User: The target is a bacterial N-acetyltransferase, or possibly one domain of it.

Target sequence: MTIQQSDDGKHGTFQLFEGKVLAGEMAYTWAGDEMLIIDHTDVNEDFRGQGVGRKLLDELIAFVRERQVKVIPLCPFAKSVFDKDPSIRDVLKV

Starting nanobody, numbered sequentially along the chain: EVQLVESGGGVVQPGGSLRLSCAASGSKYRLILSAWYRQAPGKQRELVALIMEDGSTDSADSVKGRFTISRVNAKDTVYLQMNSLRPEDTALYYCYMLFRPGSGADDYWGQGTLVTVSS

Expert: All structures and effects discussed here are model predictions, untested by experiment.

User: Does p.Asp106Gly weaken or strengthen the binder's grip on the target?

Expert: It weakens the predicted grip. The substitution removes a negative charge from CDR3, but neither version docks convincingly, so contacts offer no explanation. The starting design remains the reference.

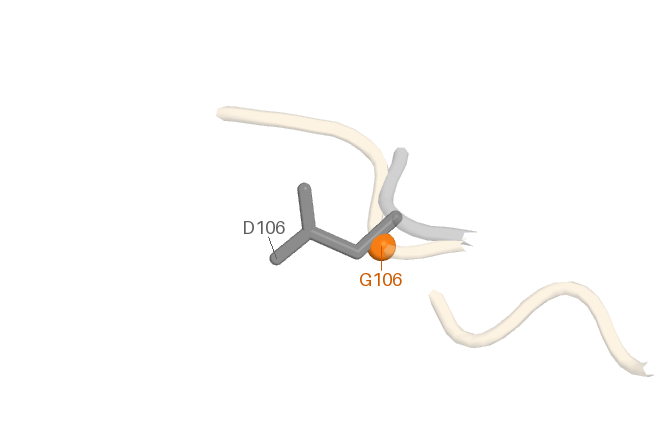
The p.Asp106Gly site, with no target residue near enough to draw; close-ups show old side chains in gray, new ones in orange and target residues in blue. Dashes in these pictures mark polar contacts in a single prediction; some don't hold up in repeat predictions, and the text doesn't count them.

User: Does p.Ile32Arg strengthen the binder's hold?

Expert: Yes, predicted binding strengthens, and this mutant becomes the reference. The nanobody now settles into a defined position, although Arg32, in CDR1, has no consistent contact with the target to account for it.

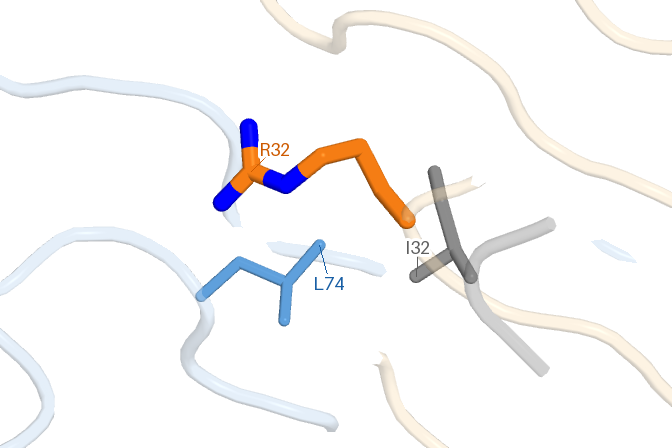
The p.Ile32Arg substitution with target Leu74.

User: Does p.Leu33Ile/p.Gly102His leave binding intact?

Expert: Yes, it is essentially untouched in the model, so the reference stays. In CDR1, Leu33 rests against target Ile72, while isoleucine also reaches Ile37 and Leu74. This greasy patch seems to accept either hydrophobic shape. In CDR3, Gly102 grazes target Asp39 and His40, and histidine finds no lasting partner.

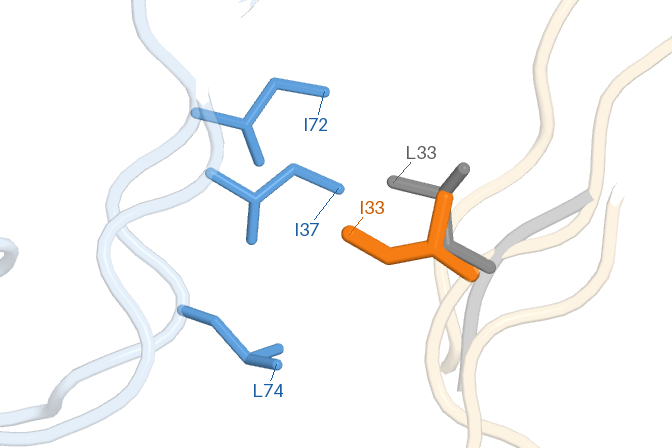
The p.Leu33Ile substitution with target Ile37, Ile72 and Leu74.

User: Is binding diminished in the p.Asp58Asn mutant?

Expert: Yes, predicted binding is diminished, and the substitution is dropped. Asp58, in CDR2, forms a salt bridge with target Lys93 and leans on Val94. With asparagine, similar in size but neutral, no reliable binding mode emerges, which suggests that the charge matters.

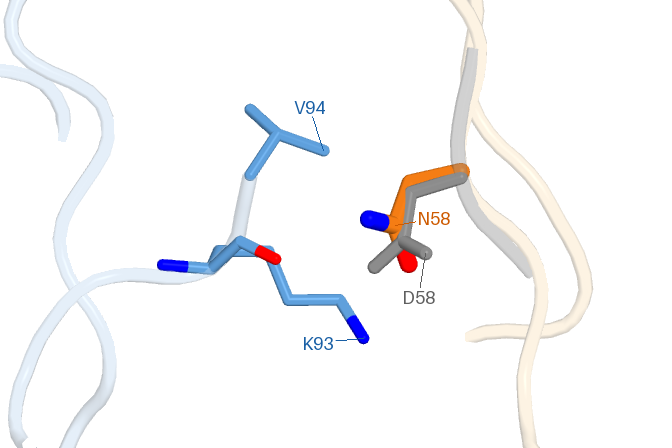
The p.Asp58Asn substitution overlaid on the reference complex, with target Lys93 and Val94.

User: Is the grip weaker or stronger with p.Leu98Tyr?

Expert: It is computed to be stronger, making this the new reference. Leu98, in CDR3, contacts only target Ile37. Tyrosine keeps that contact, extends to Thr29 and Leu74, and hydrogen-bonds to Asp39. A broad ring with a polar tip probably suits this spot, where hydrophobic side chains border an acid.

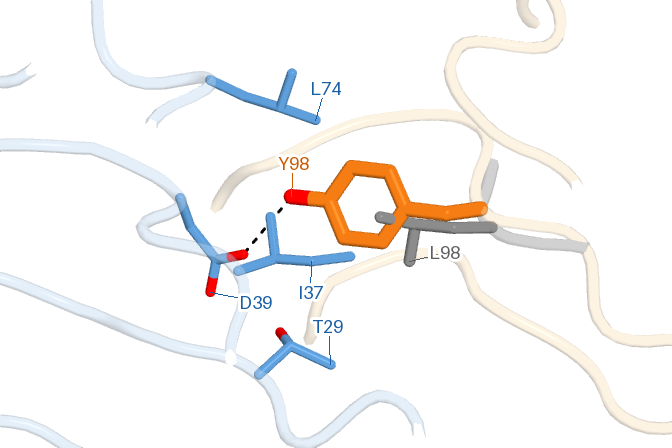
The p.Leu98Tyr substitution with target Thr29, Ile37, Asp39 and Leu74.

User: Does p.Thr57Asp/p.Asp58His/p.Tyr96Ile strengthen the hold?

Expert: No, predicted binding gets far weaker, and the reference stands. In the reference, Thr57 brushes target Val94, Asp58 pairs with Lys93, and Tyr96 in CDR3 lies against Ala31. The mutant has no dependable placement. Losing the acid at 58 is a plausible contributor, but the three effects cannot be separated here.

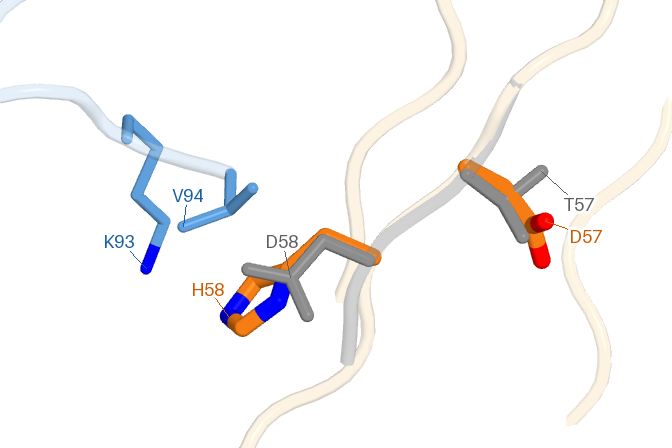
The p.Thr57Asp and p.Asp58His substitutions overlaid on the reference complex, with target Lys93 and Val94.

User: Does binding survive p.Leu50Glu/p.Asp58Asn/p.Tyr98Lys?

Expert: No, it is severely impaired in the model, and none of these is kept. The mutant fails to dock convincingly. Glutamate puts a charge where CDR2's Leu50 nestles against target Met35 and Lys93, asparagine neutralizes the partner of Lys93, and lysine removes the ring that covers Thr29, Ile37 and Leu74. Each could contribute.

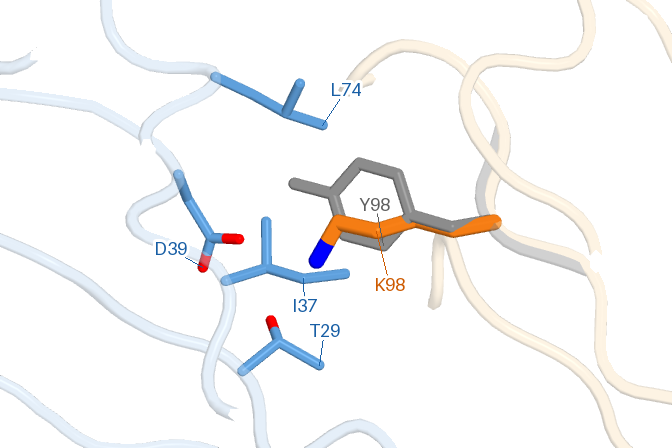
The p.Tyr98Lys substitution overlaid on the reference complex, with target Thr29, Ile37, Asp39 and Leu74.

User: Is binding diminished with p.Arg32Lys/p.Leu33Asp/p.Asp58Ala?

Expert: Yes, predicted binding falls sharply, so the reference is unchanged. Before, Arg32 skims target Leu74, Leu33 meets Ile72 and Asp58 bridges to Lys93; afterwards, the complex is poorly defined. An acid facing a hydrophobic patch and a missing salt bridge are both likely liabilities, though neither is isolated.

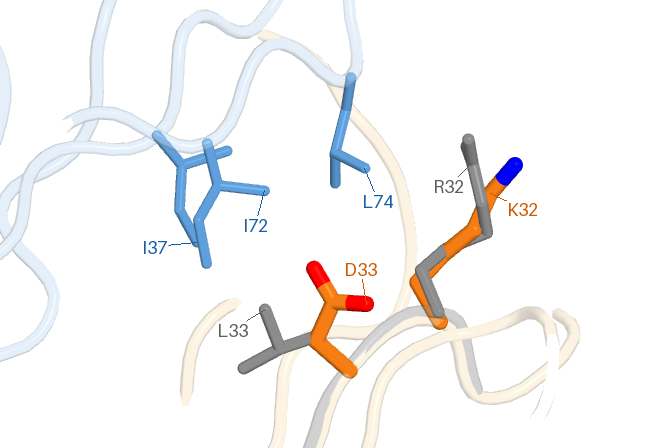
The p.Arg32Lys and p.Leu33Asp substitutions overlaid on the reference complex, with target Ile37, Ile72 and Leu74.

User: Does p.Ser56Thr/p.Ser103Arg loosen or tighten the grip?

Expert: It tightens the modelled grip, and both substitutions enter the reference. In CDR2, Ser56 has no stable contact, whereas threonine, with its extra methyl group, sits against target Val94. In CDR3, Ser103 hardly reaches target His40, while the long, positive arginine forms a salt bridge with Asp42. Either or both may explain the gain.

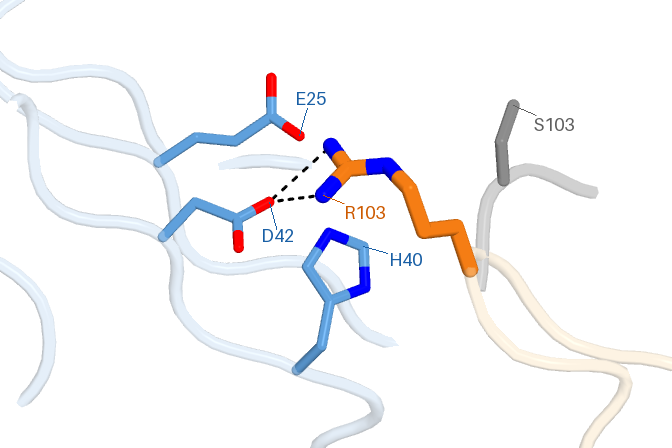
The p.Ser103Arg substitution with target Glu25, His40 and Asp42.

User: Does p.Gly104Arg/p.Asp107Thr strengthen the hold?

Expert: No, predicted binding stays roughly where it was, and so does the reference. CDR3 position 104 engages nothing consistently either way. Asp107 grazes target His11, Thr29 and Trp30, while Thr107 makes a backbone hydrogen bond with Lys10. Binder Tyr96, Arg103 and Ala105 gain backbone-mediated bonds to target Trp30, His40 and His11, respectively, but binder Trp109 leaves target Ala31. Extra hydrogen bonds need not bring a net benefit.

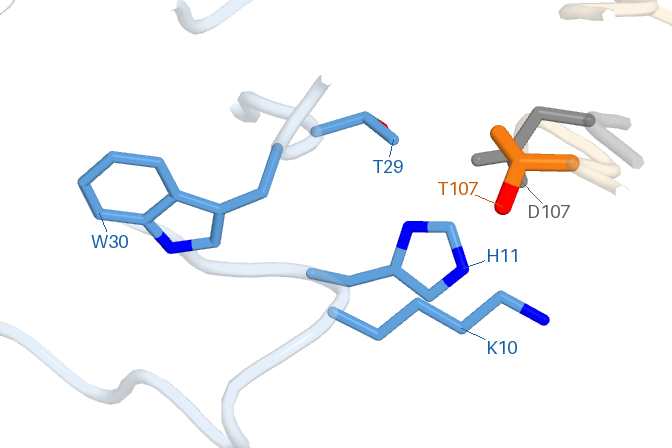
The p.Asp107Thr substitution with target Lys10, His11, Thr29 and Trp30.

User: Does p.Met52Leu/p.Arg100Thr/p.Gly104Arg leave binding intact?

Expert: Yes, and the model has it improving, so all three are carried forward. In CDR2, Met52 contacts target Ile72 and Val94, while leucine keeps only Ile72. Positions 100 and 104 have no persistent partners before or after. Elsewhere, binder Arg32 settles against target Leu74 and Tyr98 against Asp39, while Trp109 loses Ala31. The benefit may be indirect, and no single substitution can claim it.

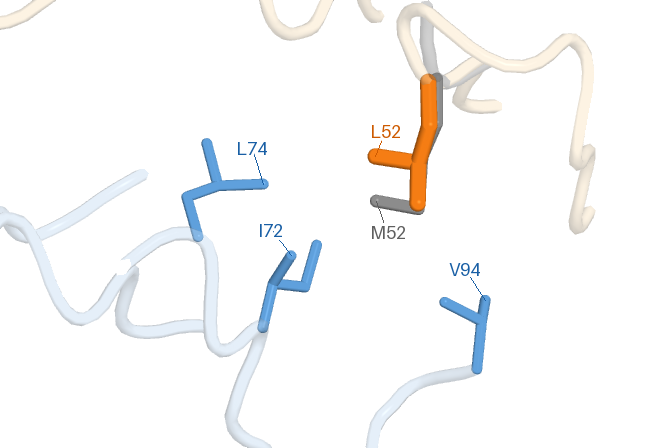
The p.Met52Leu substitution with target Ile72, Leu74 and Val94.

User: Is binding diminished in the p.Asp106Leu/p.Asp107Thr mutant?

Expert: No, predicted binding is about the same, and the reference is retained. Position 106 stays out of steady contact, and 107 trades glancing contacts with target His11, Thr29 and Trp30 for equally faint ones with Lys10 and Thr29. Binder Tyr96 bonds to the target's Trp30 backbone, Leu47 gains Met35 and Arg103 gains His40, while Pro101 loses Asp39. Neither acid appears essential here.

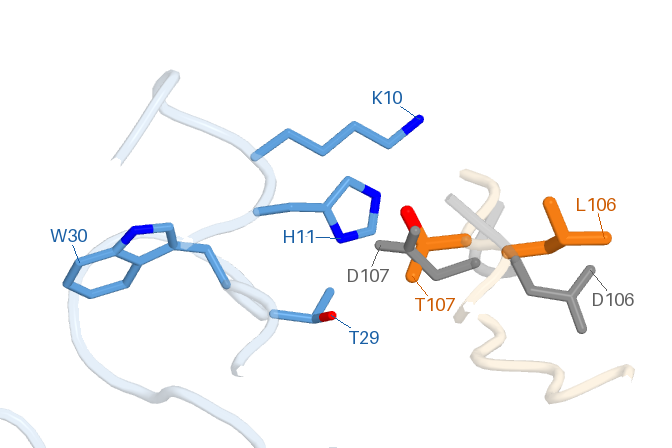
The p.Asp106Leu and p.Asp107Thr substitutions with target Lys10, His11, Thr29 and Trp30.

User: Does p.Tyr98Arg weaken or strengthen the grip?

Expert: It greatly weakens the predicted grip, so Tyr98 stays. Arginine still touches target Ile37 and Leu74 and replaces the hydrogen bond to Asp39 with a salt bridge. However, it loses tyrosine's packing against Thr29 and Asp39, and binder Pro101 also leaves Asp39. The ion pair probably cannot repay the cost of losing the ring and placing a charge beside hydrophobic residues.

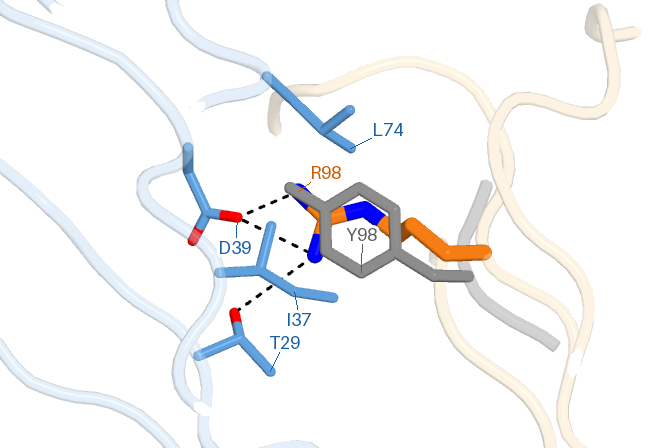
The p.Tyr98Arg substitution with target Thr29, Ile37, Asp39 and Leu74.

User: Does p.Tyr96Ile strengthen the hold?

Expert: No, modelled binding gets weaker, and the reference keeps Tyr96. The tyrosine lies against target Ala31, whereas the shorter isoleucine makes no lasting contact. The binder shifts, gaining some contacts, but its framework Tyr37 loses both a hydrogen bond to the target's Ala31 backbone and contact with Gly32, and its Leu52 leaves Ile72. The ring seems to help seat the wider interface.

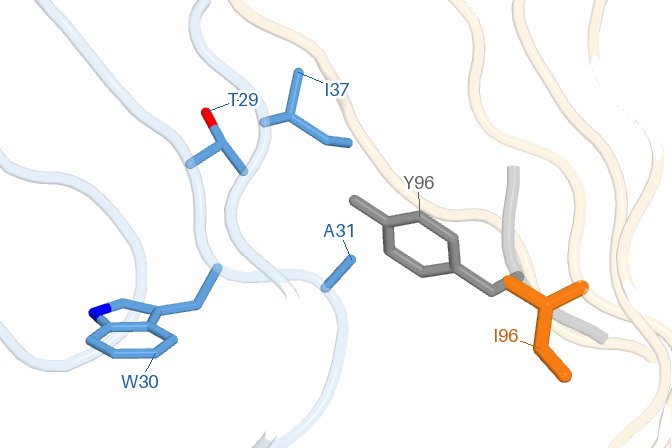
The p.Tyr96Ile substitution with target Thr29, Trp30, Ala31 and Ile37.

User: Is binding preserved with p.Arg32Lys/p.Leu33Arg?

Expert: No, predicted binding is badly impaired, and the pair is discarded. Arg32 rests on target Leu74 and Leu33 on Ile37 and Ile72, but the mutant has no credible docked position. Charge at 33 probably suits this patch poorly. However, both mutants with a charge there also carry Lys32, which could share the blame.

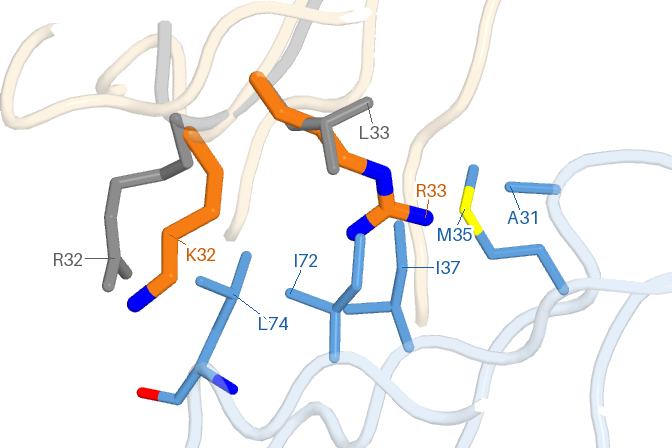
The p.Arg32Lys and p.Leu33Arg substitutions overlaid on the reference complex, with target Ala31, Met35, Ile37, Ile72 and Leu74.

User: Is binding diminished with p.Thr57Ile/p.Pro101Arg/p.Asp107Thr?

Expert: No, it is predicted to be enhanced, and this becomes the reference. Position 57 has no firm contact either way, Arg101 gives up proline's contact with target Asp39, and Thr107 only brushes Lys10 and Thr29. Binder Tyr96 and Ala105 gain backbone-mediated hydrogen bonds to target Trp30 and His11. Both bonds also appear with p.Gly104Arg/p.Asp107Thr without a benefit, so the contacts leave this gain largely unexplained.

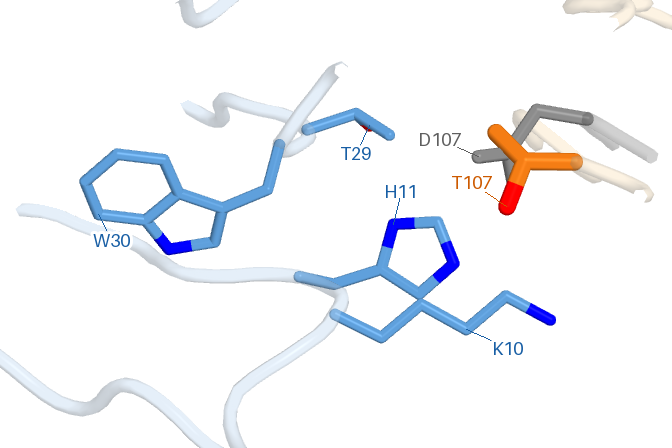
The p.Asp107Thr substitution with target Lys10, His11, Thr29 and Trp30.

User: Is the grip weaker or stronger with p.Thr107Leu?

Expert: It is computed to be weaker, so Thr107 remains. Leucine exchanges threonine's light touch on target Lys10 and Thr29 for packing against Ala31. Binder Tyr96 switches its hydrogen bond from the target's Trp30 backbone to that of Ala31, and Leu52 loses Ile72. Despite new contacts from binder Leu50 and Ala105, leucine's branched bulk may nudge the interface into a poorer fit.

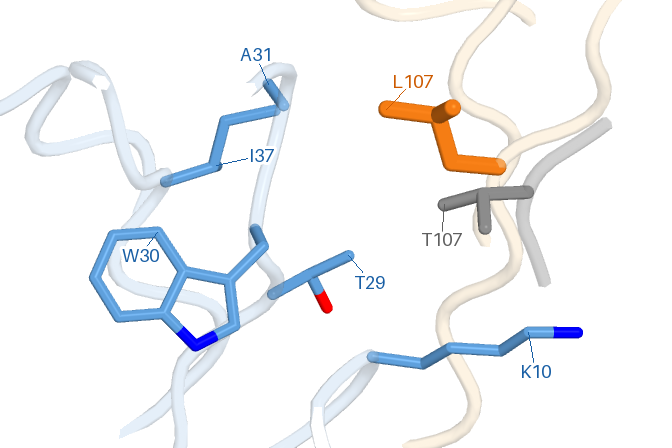
The p.Thr107Leu substitution with target Lys10, Thr29, Trp30, Ala31 and Ile37.

User: Does p.Thr107Met strengthen the hold?

Expert: No, predicted binding is roughly level, and the reference stands. Methionine lies more fully against target Lys10 and Thr29, while binder Arg103 and Ala105 add contacts around target Asp39, His40 and Asp42. Its flexible, unbranched chain may fit without disturbing Tyr96, but the added packing brings no evident advantage.

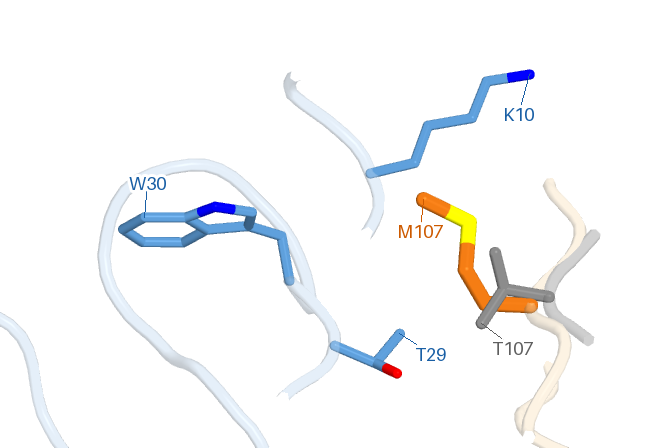
The p.Thr107Met substitution with target Lys10, Thr29 and Trp30.

User: Which design is best overall, and what does this target want from a binder?

Expert: The best is the current reference, which has a confidently modelled interface and is predicted to bind far better than the starting design. It carries p.Ile32Arg/p.Met52Leu/p.Ser56Thr/p.Thr57Ile/p.Leu98Tyr/p.Arg100Thr/p.Pro101Arg/p.Ser103Arg/p.Gly104Arg/p.Asp107Thr.

Final sequence: EVQLVESGGGVVQPGGSLRLSCAASGSKYRLRLSAWYRQAPGKQRELVALILEDGTIDSADSVKGRFTISRVNAKDTVYLQMNSLRPEDTALYYCYMYFTRGRRADTYWGQGTLVTVSS

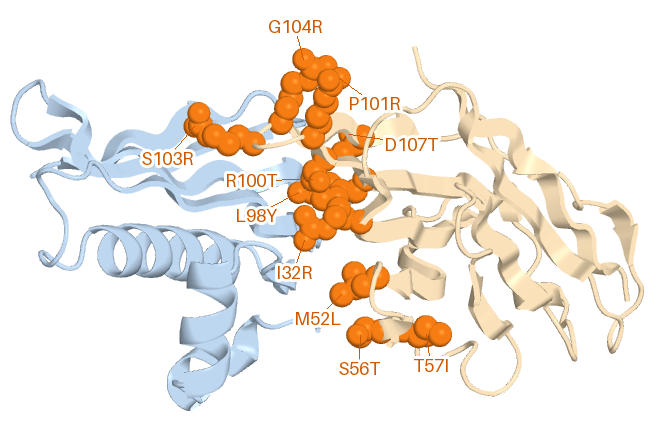
The final complex, with the target in pale blue, the binder in pale orange and side chains that differ from the start as orange spheres.

The predictions favor hydrophobic cover for the target's Met35, Ile37, Ile72, Leu74 and Val94, supplied by binder Leu33, Leu47, Leu50, Leu52 and Thr56, with Arg32 resting on Leu74. They favor tyrosine at binder position 98, combining broad packing with a hydrogen bond to target Asp39, and at 96, against the target's Trp30 backbone and Ala31. Framework Tyr37 and Trp109 add support around target Ala31 and Gly32. Complementary charges complete the site: an acid at binder 58 for target Lys93 and, less certainly, arginine at 103 for Asp42.

The predictions disfavor neutralizing binder Asp58, replacing Tyr98 with a basic residue, shrinking Tyr96 to isoleucine and putting leucine at 107, where threonine or methionine fits. Charges at binder positions 33 and 50 also look best avoided, although that evidence comes only from combined substitutions.